# Side-chain recognition in a minibinder against ORF133

The target is ORF133, with the sequence: MKKHEVKDKRRLVKKNGTKVTVINKNDKRITSPSRICCICGEQLSKINYSNGTVLAKEDHIHIQYGSLVYLDMCKNVSNCYKNLKERGELDE

The starting minibinder has the sequence: MSEEEEFRELVRLIVRIVLRSAGVPDEVINEELEPALRSFPPDMPPEERERRLEEAVRELRRRFRRQ

Structure prediction before any mutation:
């Protein structure tokens, strides 16, 4: 995937959302332990096993499409580039 | 890219995330993309798109509960 395709996909995801929320790392108000960046696959939430709560593992954007459908993606595009490059999925 | 092509790409991203979150391997996810897209005819009104998307996601979550 090329860098401009990454940017285009990120724009597509945000453009069509009905609500866009910025989530900071360590935010404890999130409830889904399975948040994954739809662009690069980064794990964006985790469980604190000592108390069973969910928190934001990384800064991310939560995009809703109505009440039941959502996508998540890394807050910064550079994190998507880094992760895709590490997996051999980013073309120059 | 046309508005219809953008919506179809959005559907692909959503289906992939829903199935990946359910633990479905990529090979199976790739096989599910075209059937999922066929449920969204190109002349669908925008208000129907949101409803159909919710229905499609519910059905996928039901079909692929914990693989």
């Amino acid at each position: 995937m090329k860098k401009h395709e990454v940017k285009d996909k990120r724009r597509l995801v945000k453009k069509n959302g009905t609500k866009v929320t910025v989530i900071n790392k360590n935010d404890k108000r999130i409830t889904s332990p399975s948040r994954i960046c739809c662009i690069c696959g980064e794990q964006l939430s985790k469980i604190n096993y000592s108390n069973g709560t969910v928190l934001a593992k990384e800064d991310h954007i939560h995009i809703q499409y109505g009440s039941l459908v959502y996508l998540d993606m890394c807050k910064n595009v550079s994190n998507c580039y880094k992760n895709l490059k590490e997996r051999g999925e980013l073309d120059e | 890219m046309s508005e219809e092509e953008e919506f179809r790409e959005l559907v692909r991203l959503i289906v992939r995330i829903v199935l990946r979150s359910a633990g479905v391997p990529d090979e199976v996810i790739n096989e599910e993309l075209e059937p999922a897209l066929r449920s969204f005819p190109p002349d669908m009104p925008p208000e129907e798109r949101e409803r159909r998307l919710e229905e499609a996601v519910r059905e996928l979550r039901r079909r692929f509960r914990r693989q």

All structures and outcomes described here are computed predictions, and none has been checked by experiment.

## 1. Mutant E9->R/A22->P

E9->R/A22->P is predicted to bind much more weakly than the starting design. Binder E9, in helix 1, forms a salt bridge with target K9 and rests against target L12, whereas binder A22 has no lasting contact. The mutant has no reliable bound arrangement. Arginine would bring two positive charges together, and proline could distort the helix, so either change may be responsible.

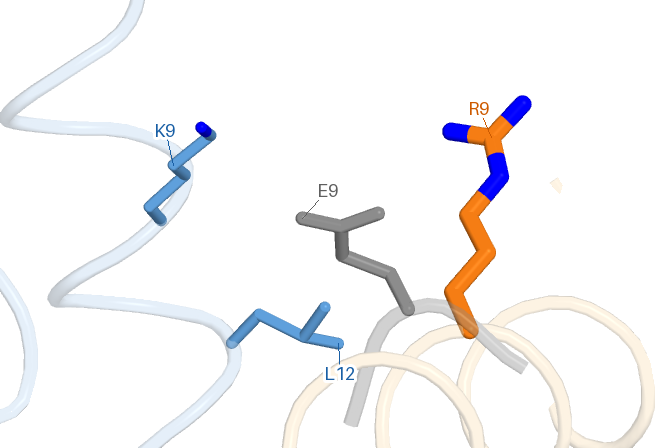
E9->R is shown with target K9 and L12, with the old side chain in gray, the new one in orange and target residues in blue. Dashes in these pictures mark polar contacts in a single prediction; the description keeps to bonds found in a majority of the models.

## 2. Mutant I17->T

I17->T is computed to be favorable, and the mutant becomes the current lead. In helix 1, threonine keeps isoleucine's contacts with target I36, C38 and L71, while binder S21 gains a hydrogen bond to the backbone of target S34. Threonine is also β-branched, but smaller and more polar. The reduced bulk may let this part of the helix settle against the target loop.

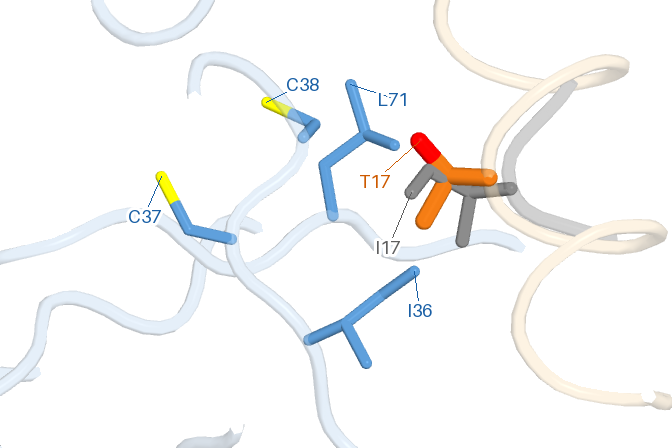
I17->T is shown with target I36, C37, C38 and L71.

## 3. Mutant I14->M

The change I14->M is predicted to weaken binding relative to the current lead. Binder I14, in helix 1, lies against target V69 and L71, and methionine also reaches target Y65. However, binder E54 and R61 lose their hydrogen bonds to the backbone of target S67 and L68, respectively. The longer side chain may nudge helix 3 out of position, offsetting the added contact.

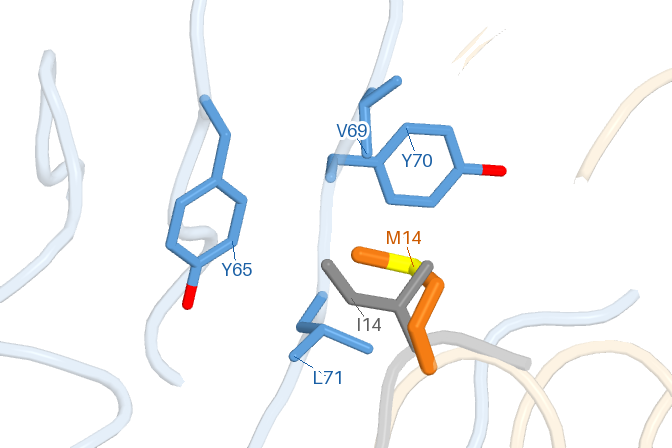
I14->M is shown with target Y65, V69, Y70 and L71.

## 4. Mutant E9->F/I14->L/L53->I

E9->F/I14->L/L53->I is computed to be strongly unfavorable, and its position on the target is uncertain. Phenylalanine cannot replace the salt bridge from binder E9 to target K9. The other changes preserve hydrophobicity but move the branch points of two side chains that meet target V69, one from helix 1 and one from helix 3. Charge and shape may both matter here.

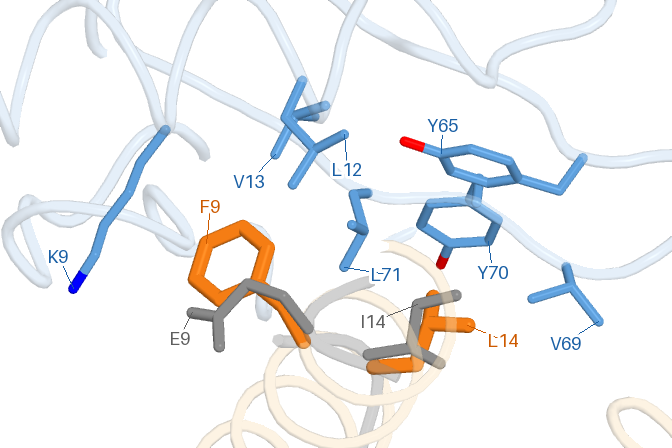
I14->L and E9->F are shown with target K9, L12, V13, Y65, V69, Y70 and L71.

## 5. Mutant E6->Y

With E6->Y, the binder is predicted to bind more weakly. Binder E6, early in helix 1, touches target L12 and forms a salt bridge with target K15. Tyrosine touches both but offers no complementary charge. Binder L10 also trades target N16 for L12, and binder R61 loses its backbone hydrogen bond to the target. Aromatic packing appears to be a poor substitute for the ion pair.

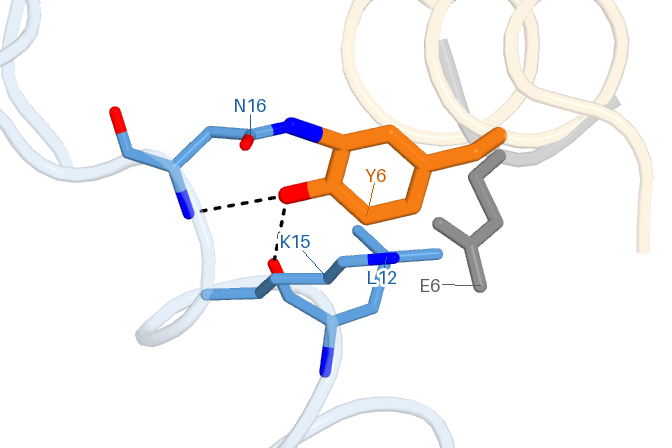
E6->Y is shown with target L12, K15 and N16.

## 6. Mutant I14->R/E50->Q

Predicted binding is much weaker for I14->R/E50->Q, which cannot be placed confidently on the target. Arginine puts a long, charged group where binder I14 meets the nonpolar target residues V69 and L71. Binder E50, in helix 3, only grazes target Y65 and G66. The cost of burying a charge makes position 14 the likelier cause, although this mutant does not separate the two.

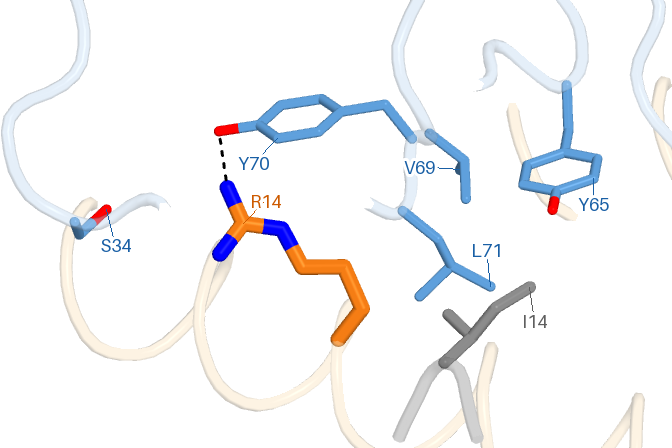
I14->R is shown with target S34, Y65, V69, Y70 and L71.

## 7. Mutant L13->E/T17->R/R49->L

L13->E/T17->R/R49->L is computed to be highly unfavorable. In the current lead, binder L13 lightly brushes target L12, V13, C38 and L71, binder T17 fits against target I36, C38 and L71, and binder R49 has no persistent contact. No dependable complex emerges for the mutant. Two new charges on the same face of helix 1 probably suit this largely nonpolar surface poorly.

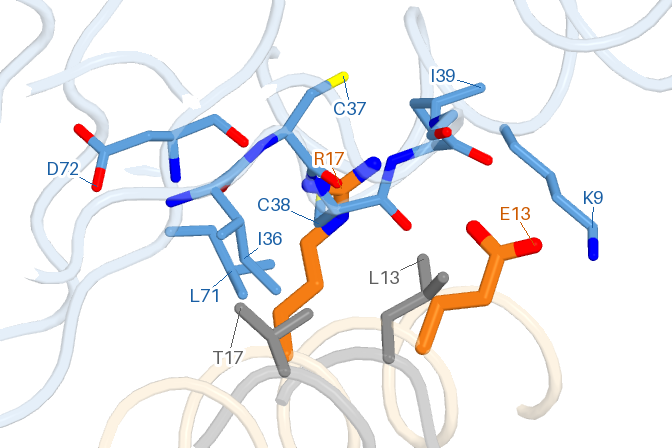
T17->R and L13->E, overlaid on the earlier design's pose, are shown with target K9, I36, C37, C38, I39, C40, L71 and D72.

## 8. Mutant T17->N

T17->N is computed to be roughly neutral, so the current lead keeps threonine. Asparagine retains the contact with target L71 but gives up target I36 and C38, and binder E54 loses its hydrogen bond to the backbone of target S67. These losses do not account for the unchanged outcome. Position 17 appears to tolerate more than one small polar residue.

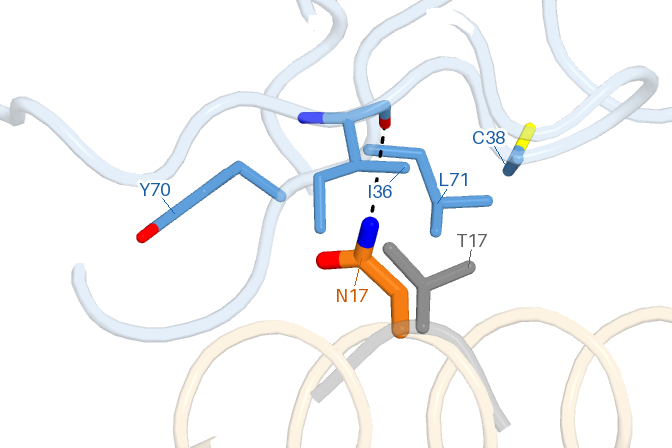
T17->N is shown with target I36, C38, Y70 and L71.

## 9. Mutant L10->A/R61->E

The pair L10->A/R61->E is predicted to bind far more weakly, with no well-defined binding mode. Binder L10 extends from helix 1 to target N16 and Y65, a distance alanine is unlikely to span. Binder R61, in helix 3, donates a hydrogen bond to the backbone of target L68, which a glutamate carboxylate cannot do. Both helices therefore stand to lose a contact.

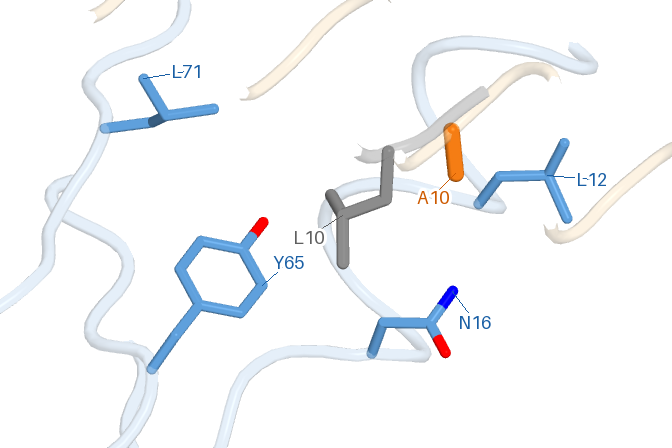
L10->A is shown with target L12, N16, Y65 and L71.

## 10. Mutant E6->R/T17->F/R61->E

E6->R/T17->F/R61->E is computed to be unfavorable. Binder R6 still touches target L12, but places a positive charge beside target K15 where the salt bridge was. Binder F17 keeps threonine's partners and adds target Y70, while binder E61 has no steady contact. The hydrogen bonds from binder S21, E54 and R61 to the target backbone all disappear. Repulsion and lost polar contacts plausibly outweigh the extra aromatic packing.

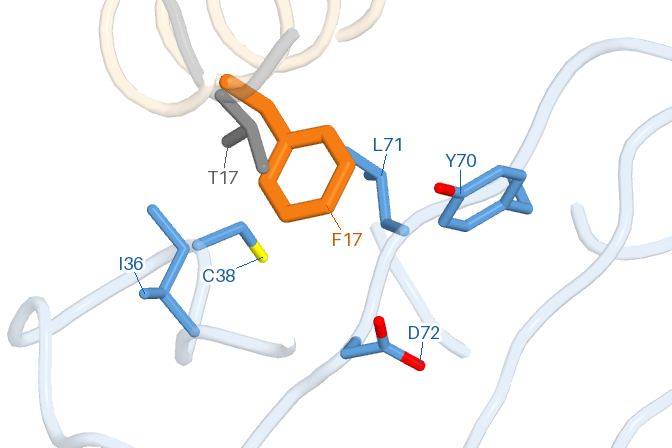
T17->F is shown with target I36, C38, Y70, L71 and D72.

## 11. Mutant L10->S

On its own, L10->S is predicted to weaken binding greatly. Leucine lies against target N16 and the ring of target Y65, whereas the serine mutant has no trustworthy placement. A short hydroxyl-bearing side chain probably leaves that space unfilled, and it also favors a helix less. This result suggests that the alanine change in mutant 9 could have been damaging by itself.

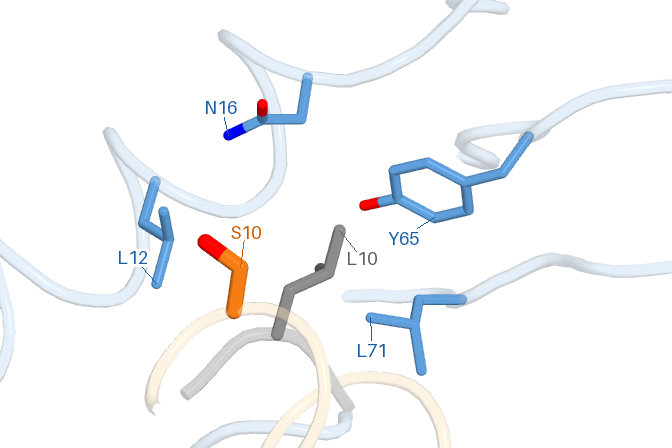
L10->S, overlaid on the earlier design's pose, is shown with target L12, N16, Y65 and L71.

## 12. Mutant E9->D/L53->H

For E9->D/L53->H, the computed effect is strongly unfavorable, and the bound arrangement is unresolved. Aspartate keeps the charge of binder E9 but is one methylene shorter, which may compromise its reach to target K9 and L12. Histidine puts a polar ring where binder L53 meets target V69. Either mismatch could explain the result.

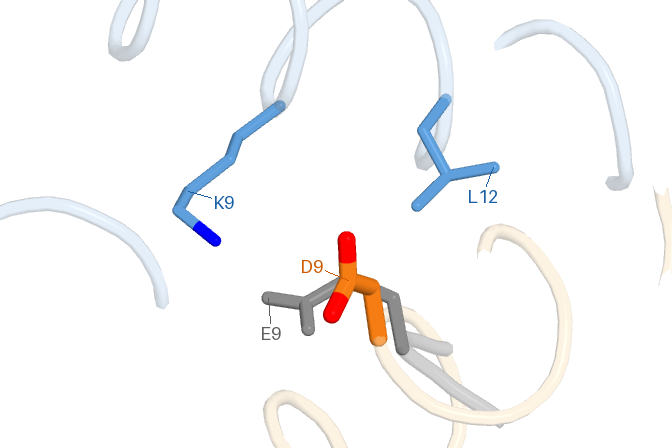
E9->D is shown with target K9 and L12.

## 13. Mutant R20->E/V57->I

R20->E/V57->I is predicted to bind more weakly than the current lead. Binder position 20, in helix 1, touches target I36 before and after the charge reversal, and position 57, in helix 3, remains against target V69. Binder E54 loses its hydrogen bond to the backbone of target S67, but that also happens in the neutral mutant 8. The contacts leave the decline largely unexplained.

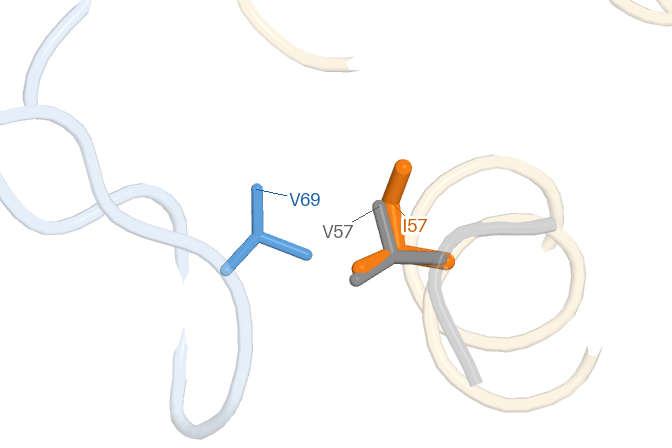
V57->I is shown with target V69.

## 14. Mutant S21->Q/E50->Q

S21->Q/E50->Q is predicted to bind more tightly, and both changes enter the current lead. Binder Q21 preserves serine's hydrogen bond to the backbone of target S34 and adds packing against target I36. Binder Q50 turns a glancing contact into a hydrogen bond with the backbone of target Y65. Glutamine offers reach and an amide that can both donate and accept, which may suit these loops. The gain cannot be assigned to either change, and it comes despite binder T17 losing target C38 and binder E54 losing its bond to the target S67 backbone.

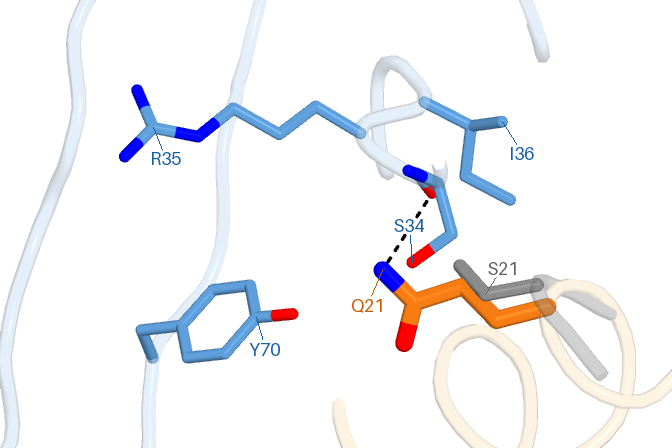
S21->Q is shown with target S34, R35, I36 and Y70.

## 15. Mutant T17->R/Q50->E/R61->E

Much weaker binding is predicted for T17->R/Q50->E/R61->E. The binder shifts on the target. Its R17 leaves target I36, packs against target Y70 and L71, and hydrogen-bonds to both the side chain and backbone of Y70, while binder L13 now meets target L71. Neither new glutamate keeps its predecessor's bond to the target backbone. Binder Q21 also loses target S34 and I36, and binder L53 loses target V69. The new local contacts apparently cannot repay these widespread losses.

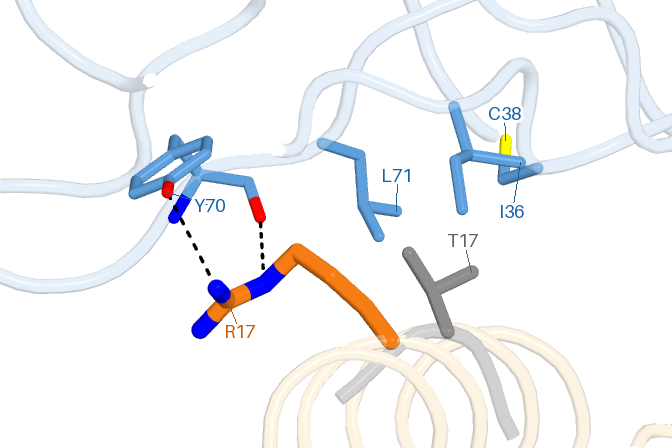
T17->R is shown with target I36, C38, Y70 and L71.

## 16. Mutant R20->V/E54->N/R58->Y

R20->V/E54->N/R58->Y is computed to be very unfavorable, leaving the binder's placement in doubt. In the current lead, binder R20 lies against target I36, while binder E54 packs against target L68 and binder R58 just brushes it. Valine and asparagine are shorter than the residues they replace and favor helices less, and tyrosine adds a rigid ring. Reach, crowding or helix stability could each contribute.

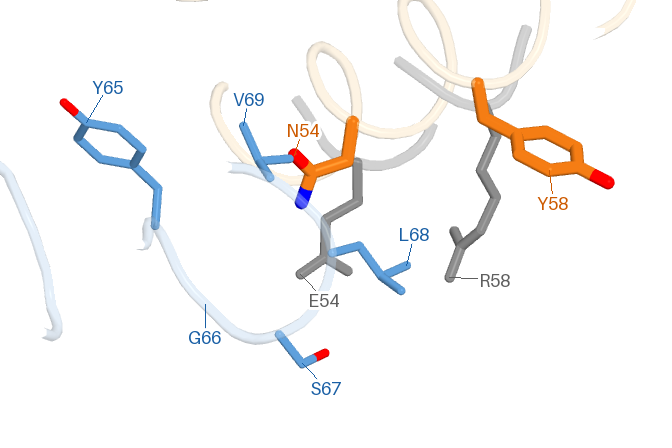
E54->N and R58->Y, overlaid on the earlier design's pose, are shown with target Y65, G66, S67, L68 and V69.

## 17. Mutant Q21->E/G23->N/R65->P

Q21->E/G23->N/R65->P leaves predicted binding essentially unchanged and is not carried forward. Binder E21 touches target S34 and I36, but loses the backbone hydrogen bond and sits near the like charge of target D72. Binder loop positions 23 and 65 make no regular contact before or after. Meanwhile, target Y70 gains packing from binder R61 and a hydrogen bond from binder R66, so gains and losses may cancel.

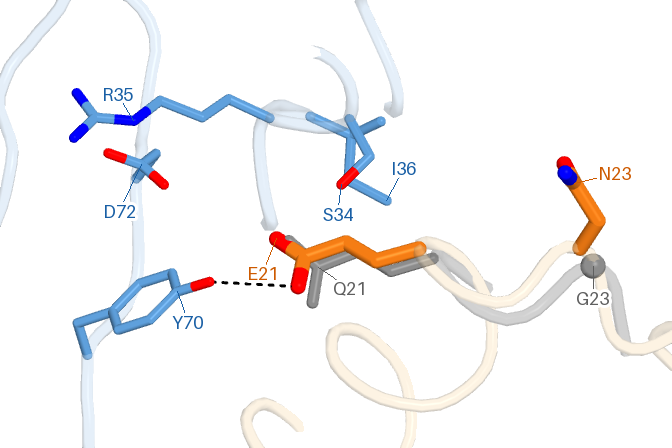
Q21->E and G23->N are shown with target S34, R35, I36, Y70 and D72.

## 18. Mutant A22->R/A56->N/R66->P

The combination A22->R/A56->N/R66->P is computed to be favorable and becomes the current lead. These binder positions lie in helix 1, helix 3 and the terminal loop, respectively, and none holds a steady target contact in either form. The one gain is that binder T17 again meets target C38. An indirect effect on the binder's shape is possible, but the contacts do not establish a cause.

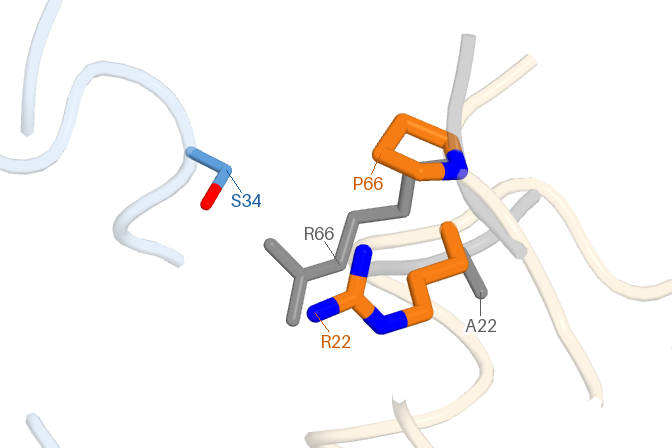
R66->P and A22->R are shown with target S34.

## What ORF133 asks of a binder

The best design overall is mutant 18, which carries I17->T/S21->Q/A22->R/E50->Q/A56->N/R66->P. It has a confidently modelled interface and is predicted to bind much more tightly than the starting design.

Its sequence is: MSEEEEFRELVRLIVRTVLRQRGVPDEVINEELEPALRSFPPDMPPEERQRRLEENVRELRRRFRPQ

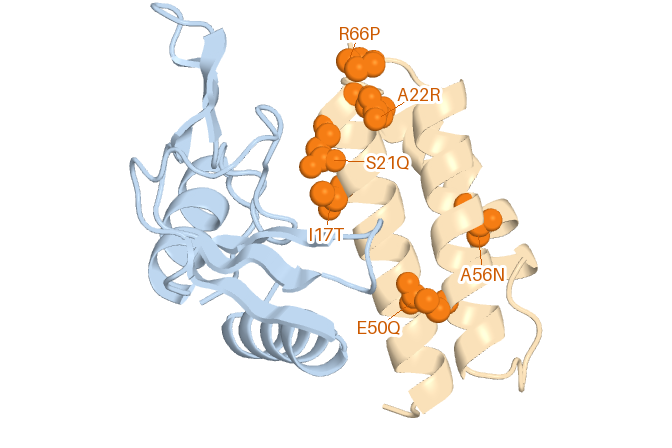
The final complex is shown with the target in pale blue, the binder in pale orange and side chains that differ from the start as orange spheres.

The predictions favor a hydrophobic center, with binder L10 against target N16 and Y65, and binder I14, L53 and V57 converging on target V69. Single changes support leucine over serine at position 10 and isoleucine over methionine at position 14. Beside this center, position 17 does best with a small polar residue, such as threonine against target I36, C38 and L71.

At the edges, the predictions favor glutamates at binder positions 6 and 9, paired with target K15 and K9. They also favor hydrogen bonds from binder Q21, Q50 and R61 to the backbone of target S34, Y65 and L68, respectively, with binder E54 packed against that leucine. Apart from position 6, the support for these preferences comes from combined changes and is less direct.

The computed results argue against shrinking L10, removing the acids that face the target lysines, placing charged or bulky groups in or beside the hydrophobic center, and reversing the charge of R61. An added contact is not enough in itself, since several mutants gain one while losing others and are predicted to bind more weakly.